The target is a C-type lysozyme inhibitor domain-containing protein from Rhodospirillales, and the sequence shown may be a single domain of it.

Target sequence: MKILFFTFSFLFFISTVKAGSVDGRAILCKSSKQIDQDNPWRGYFFEKGQVFSLHIHGYDTIKLKLGNYSYGGGTKYIVWGRYRQTLDRKTLKLNDATCSLSSKDKIKTFLNQIITRAKIENKL

Starting design, a 67-residue minibinder: SLADLPPEDAEYLREAAEEAIAEETGGEPVRDVDYDVFRDPDGRLFAHAYFRHGDEAEAVEVPLPAQ

The site lies mostly on the target's strands, at F52, H57 and the stretch from D60 to L66, joined by loop residues R82 and Y83 and helix residue K108. The binder's third strand meets it backbone to backbone at target K63. All structures and outcomes here are computed rather than measured, so every effect on binding is a prediction.

## Variant 1: A3S

Problem: Binder loop residue A3 has no lasting contact with the target. Does A3S make a difference?

Solution: The variant comes out level in the prediction, and the start remains the running best. Serine also makes no steady contact, so its hydroxyl is probably too remote to matter.

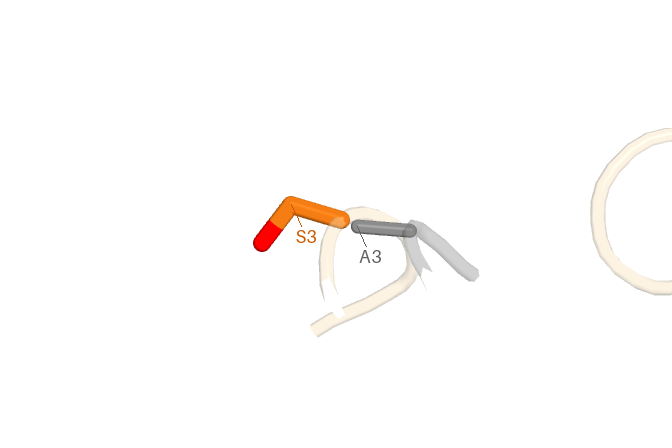
A3S is shown with the old side chain gray and the new one orange; target residues, blue in close-ups, are too distant to appear. These views use one predicted model apiece and draw its polar contacts as dashes; the discussion ignores those that don't recur across predictions.

## Variant 2: F46Y, A59M, P63D

Problem: On the binder's second strand, F46 rests against target R82 and Y83. On its third, A59 hydrogen-bonds to the backbone of target K63 and touches L64, while binder P63 grazes target R82. What follows from F46Y, A59M and P63D?

Solution: The prediction puts this variant behind. Binder M59 keeps alanine's contacts and D63 gains a salt bridge to target R82, but binder Y46 has no steady partner and E24 loses its bridge to target K65. The losses may outweigh the gain, though no single mutation can be blamed.

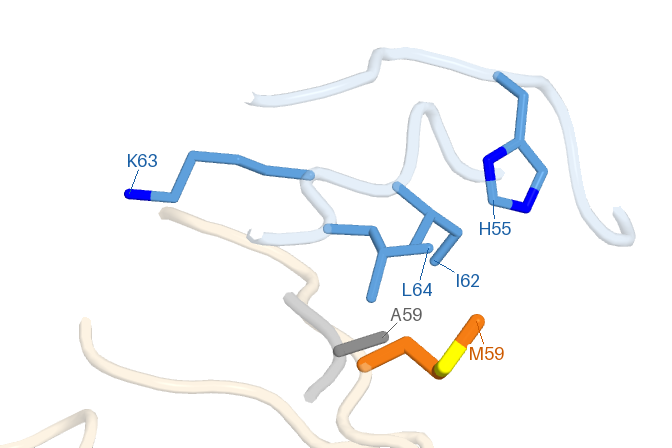
A59M is shown beside target H55, I62, K63 and L64.

## Variant 3: E24D, F46E, E56F

Problem: Binder E24, on the first helix, and E56, on the third strand, form salt bridges with target K65 and K108 respectively. Binder F46 lies against target R82 and Y83. How do E24D, F46E and E56F fare?

Solution: They come out far behind in the prediction, and the binder cannot be placed reliably. Shortening one acid, removing another and giving up an aromatic contact could each contribute.

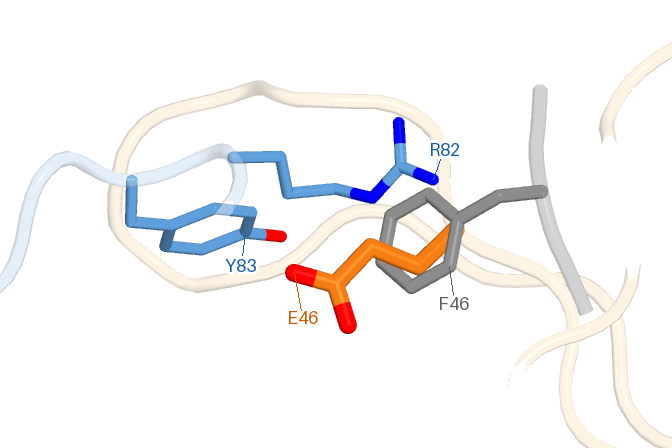
F46E is overlaid on the earlier design's pose, beside target R82 and Y83.

## Variant 4: E15A, D36E, A47G

Problem: Binder E15 (first helix) and A47 (second strand) have no steady target contact, and D36 (first strand) only brushes target H57. What do E15A, D36E and A47G change?

Solution: The predicted result is about even. Binder A15 and G47 still lack steady contacts, and E36 remains marginal, which may explain the tolerance. Binder D40 gains a hydrogen bond to target Y83 without an evident net benefit.

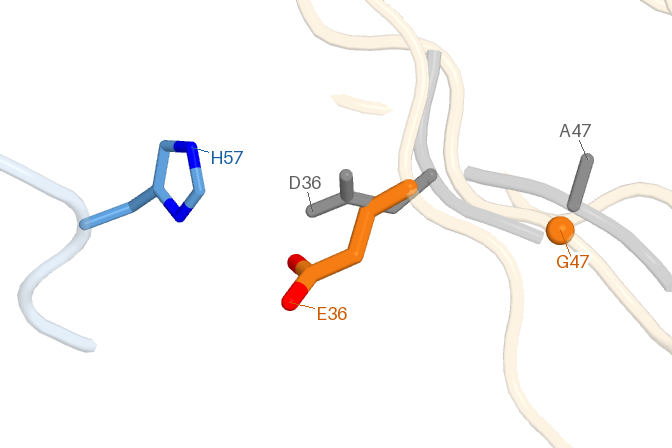
D36E and A47G appear with target H57.

## Variant 5: P41W, R52N, A59F

Problem: Binder loop residue P41 touches target Y83, and second-strand binder R52 forms a salt bridge with target D60. Binder A59 lies along target K63 and L64. Where do P41W, R52N and A59F leave the design?

Solution: It falls far behind in the prediction, with no dependable bound arrangement. Asparagine cannot form the salt bridge, and the large rings may crowd the interface, but these effects cannot be separated.

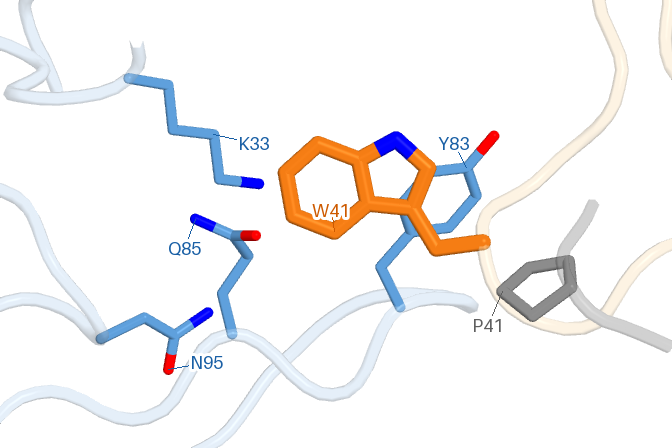
P41W is superimposed on the earlier design's pose, near target K33, Y83, Q85 and N95.

## Variant 6: E24S, E56D, E61T

Problem: Binder E24, E56 and third-strand E61 pair with target K65, K108 and R82 respectively. What happens with E24S, E56D and E61T?

Solution: The prediction leaves this variant far behind and its placement uncertain. Removing two acids and shortening another probably spoils the match to the target's positive charges.

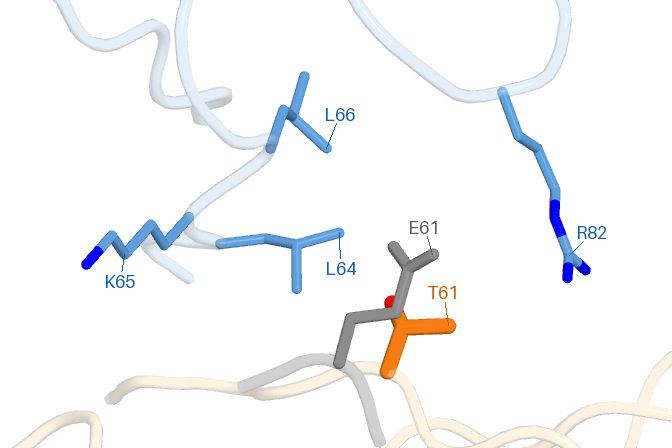
E61T is shown with target L64, K65, L66 and R82.

## Variant 7: D36R

Problem: Binder D36 skims target H57. Does reversing its charge with D36R matter?

Solution: The variant ties with the running best in the prediction. Arginine also just skims target H57, while binder Y50 loses its contact with that histidine. Position 36 seems too peripheral for charge to count.

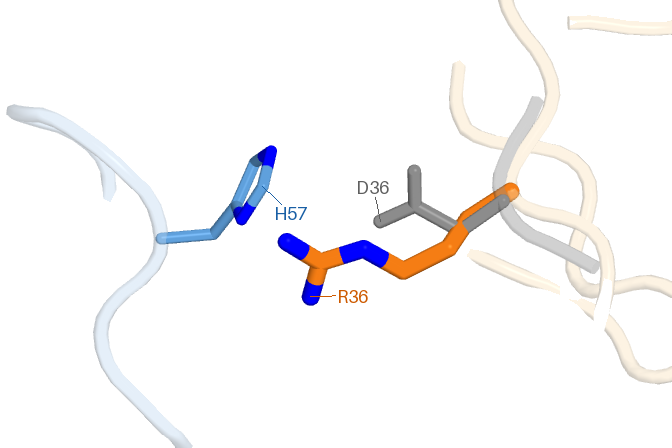
D36R appears next to target H57.

## Variant 8: R52M, E56Q, E58K

Problem: Binder R52 and E56 pair with target D60 and K108, and third-strand binder E58 leans on target K63. What is the effect of R52M, E56Q and E58K?

Solution: This combination lands far behind in the prediction, and no trustworthy complex emerges. Neutral side chains cannot keep the salt bridges, and the new lysine may repel target K63.

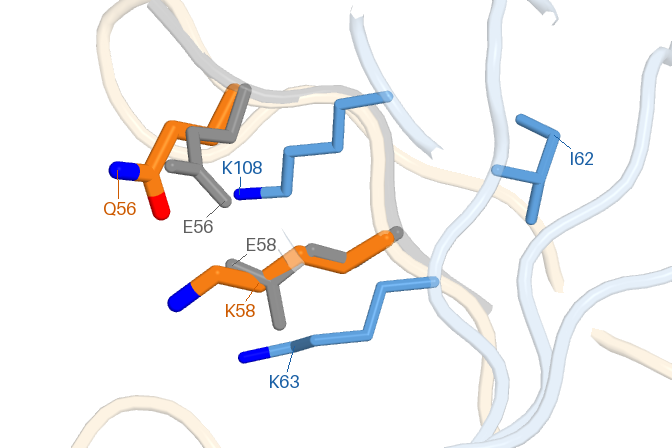
E58K and E56Q are overlaid on the earlier design's pose, with target I62, K63 and K108.

## Variant 9: Y50H

Problem: Binder Y50, on the second strand, sits against target H57 and I62. How does the smaller ring of Y50H do?

Solution: It comes out roughly level in the prediction. Histidine holds neither contact steadily, which suggests that the tyrosine's packing adds little.

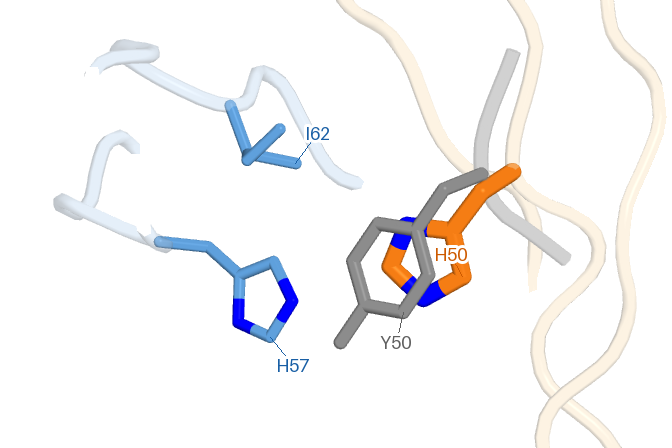
Y50H is shown with target H57 and I62.

## Variant 10: A59W

Problem: Binder A59 bonds to target K63 through the backbone and nestles against target L64. What does A59W do on its own?

Solution: It sends the design far behind in the prediction, without a reliable placement. Tryptophan is probably too bulky to let the backbones meet, whereas the flexible methionine of variant 2 preserves that pairing.

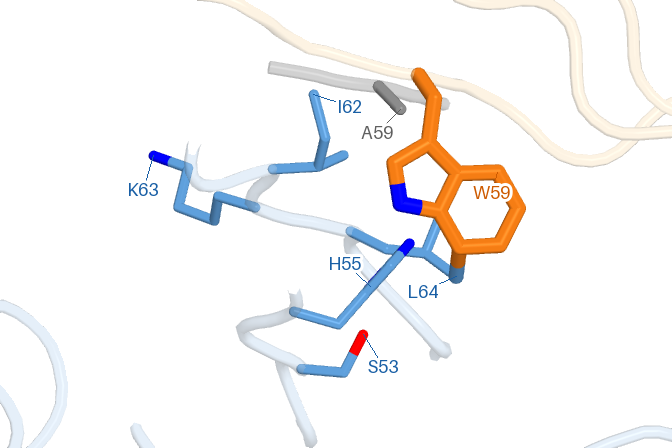
A59W appears among target S53, H55, I62, K63 and L64.

## Variant 11: Y50F, R52L, E56R

Problem: Binder Y50 touches target H57 and I62, while binder R52 and E56 bridge to target D60 and K108. How do Y50F, R52L and E56R compare?

Solution: They finish far behind in the prediction, with the bound position unresolved. Since Y50H is tolerated, the charge changes are likelier causes: leucine cannot pair with target D60, and arginine may repel target K108.

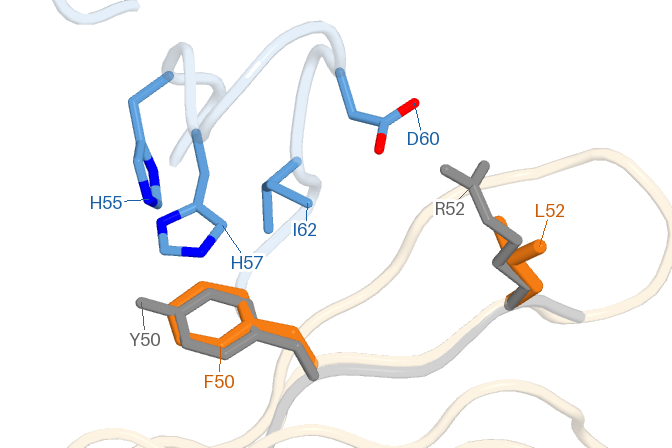
Y50F and R52L are laid onto the earlier design's pose, near target H55, H57, D60 and I62.

## Variant 12: E24R, H48N, Y50T

Problem: Binder E24 pairs with target K65, second-strand binder H48 rests on target L64, and binder Y50 meets target H57 and I62. What comes of E24R, H48N and Y50T?

Solution: The prediction places the variant far behind and offers no firm docking position. Repulsion from target K65 and thinner packing from the smaller side chains are both plausible reasons.

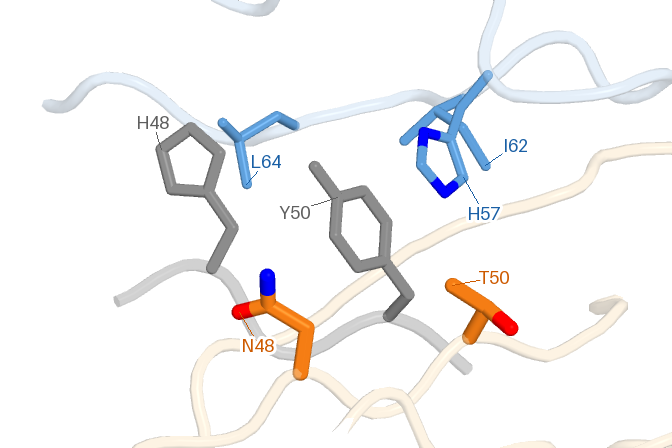
Y50T and H48N are shown with target H57, I62 and L64.

## Variant 13: E56G, E58L, V60I

Problem: Along the third strand, binder E56, E58 and V60 respectively bridge to target K108, lie against K63 and graze L64. Where do E56G, E58L and V60I land?

Solution: They come out behind in the prediction. Binder L58 and I60 keep similar contacts, but G56 loses the bridge to target K108, and binder E24 loses its own to target K65. The missing charge pairs are a likely cause.

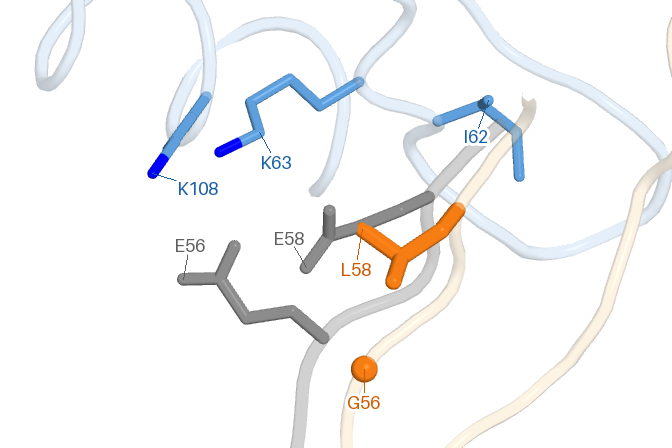
E58L and E56G appear with target I62, K63 and K108.

## Variant 14: P63A

Problem: Binder P63, on the third strand, makes only glancing contact with target R82. What does P63A bring?

Solution: The variant comes out ahead in the prediction and becomes the running best, so P63A carries forward. Alanine's own contact stays faint, but binder D40 now presses against target R82, and binder R44 sits near that arginine despite their shared charge. Removing proline's backbone constraint may let the neighbouring residues settle against the target loop.

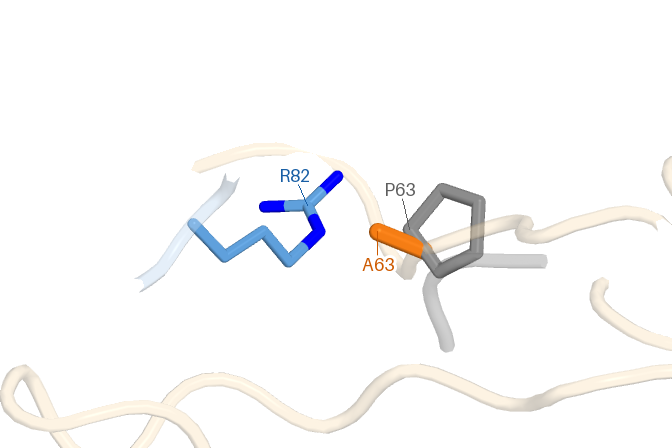
P63A is shown beside target R82.

## Variant 15: A3S, F46Y, H48E

Problem: Binder A3 lacks a target partner, binder F46 lies against target R82 and Y83, and binder H48 touches target L64. With P63A in place, how do A3S, F46Y and H48E fare?

Solution: The prediction puts them ahead, and all three join the running best. Binder Y46 keeps the ring's contacts and adds a hydrogen bond to target Y83. Binder S3 stays out of contact, and E48 only brushes target L64. The new bond may help, but F46Y is never tested alone and makes no steady contact in variant 2, so any benefit probably depends on its surroundings.

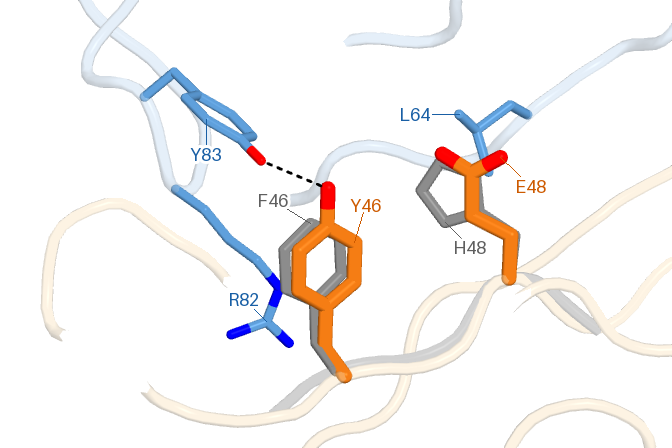
F46Y and H48E appear with target L64, R82 and Y83.

## Variant 16: P41T, E58R, V60I

Problem: In the running best, binder P41 touches target Y83, binder E58 both leans on and forms a salt bridge with target K63, and binder V60 grazes target L64. What do P41T, E58R and V60I do?

Solution: The variant drops far behind in the prediction and is not kept. Binder T41 and I60 retain the old contacts, and D40 gains one with target Y83. However, binder R58 puts a positive charge against target K63, and binder E56 loses its bridge to target K108. Charge mismatch is the likeliest explanation, though it is not isolated.

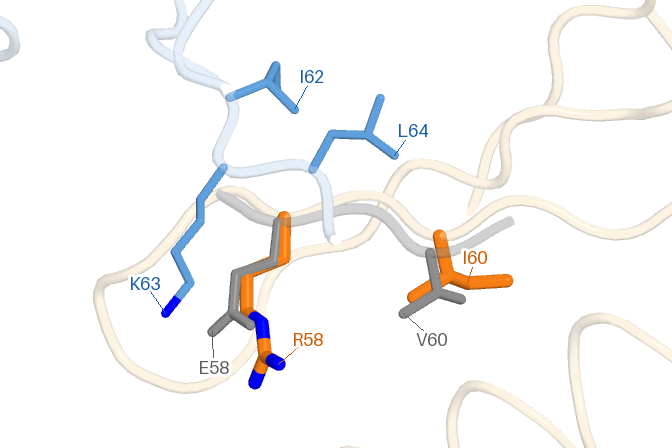
E58R and V60I are shown with target I62, K63 and L64.

## What the target wants

The overall best is variant 15, which carries A3S, F46Y, H48E and P63A and comes out far ahead of the start in the prediction.

Final sequence: SLSDLPPEDAEYLREAAEEAIAEETGGEPVRDVDYDVFRDPDGRLYAEAYFRHGDEAEAVEVALPAQ

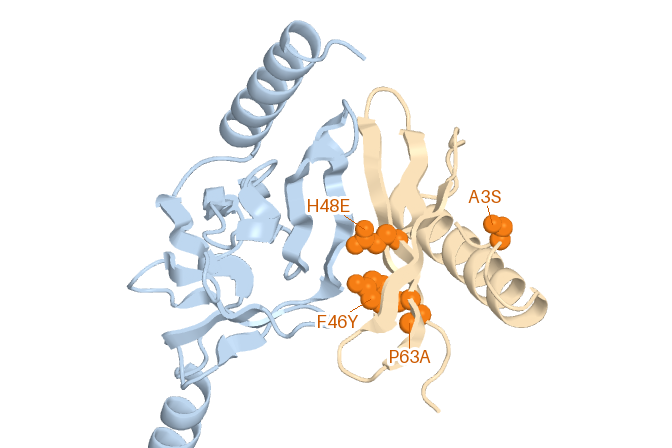
The final complex shows the target in pale blue and the binder in pale orange, with side chains that differ from the start as orange spheres.

The predictions favor a binder strand lying close along the target's. Binder A57 and A59 hydrogen-bond to the backbone of target K63, and in the final design binder A59 also bonds to that of target K65. A small side chain suits position 59, where bulky aromatics are best avoided.

Around that strand, they favor complementary charges: acids at binder positions 24, 56 and 58 for target K65, K108 and K63, acids at binder 40 and 61 for target R82, and arginine at binder 52 for target D60. Every variant that removes or reverses one of these charges falls behind, although always alongside other mutations. Positive side chains facing the target's lysines look especially risky.

At target R82 and Y83, the predictions favor an aromatic ring at binder position 46, tyrosine in the final combination, with alanine rather than proline at 63. Binder P41 also touches this loop but is never changed alone. Binder positions 3, 15, 36 and 47 tolerate the mutations tried, and position 50 accepts histidine, so a contact seen in a model need not be one that predicted binding depends on.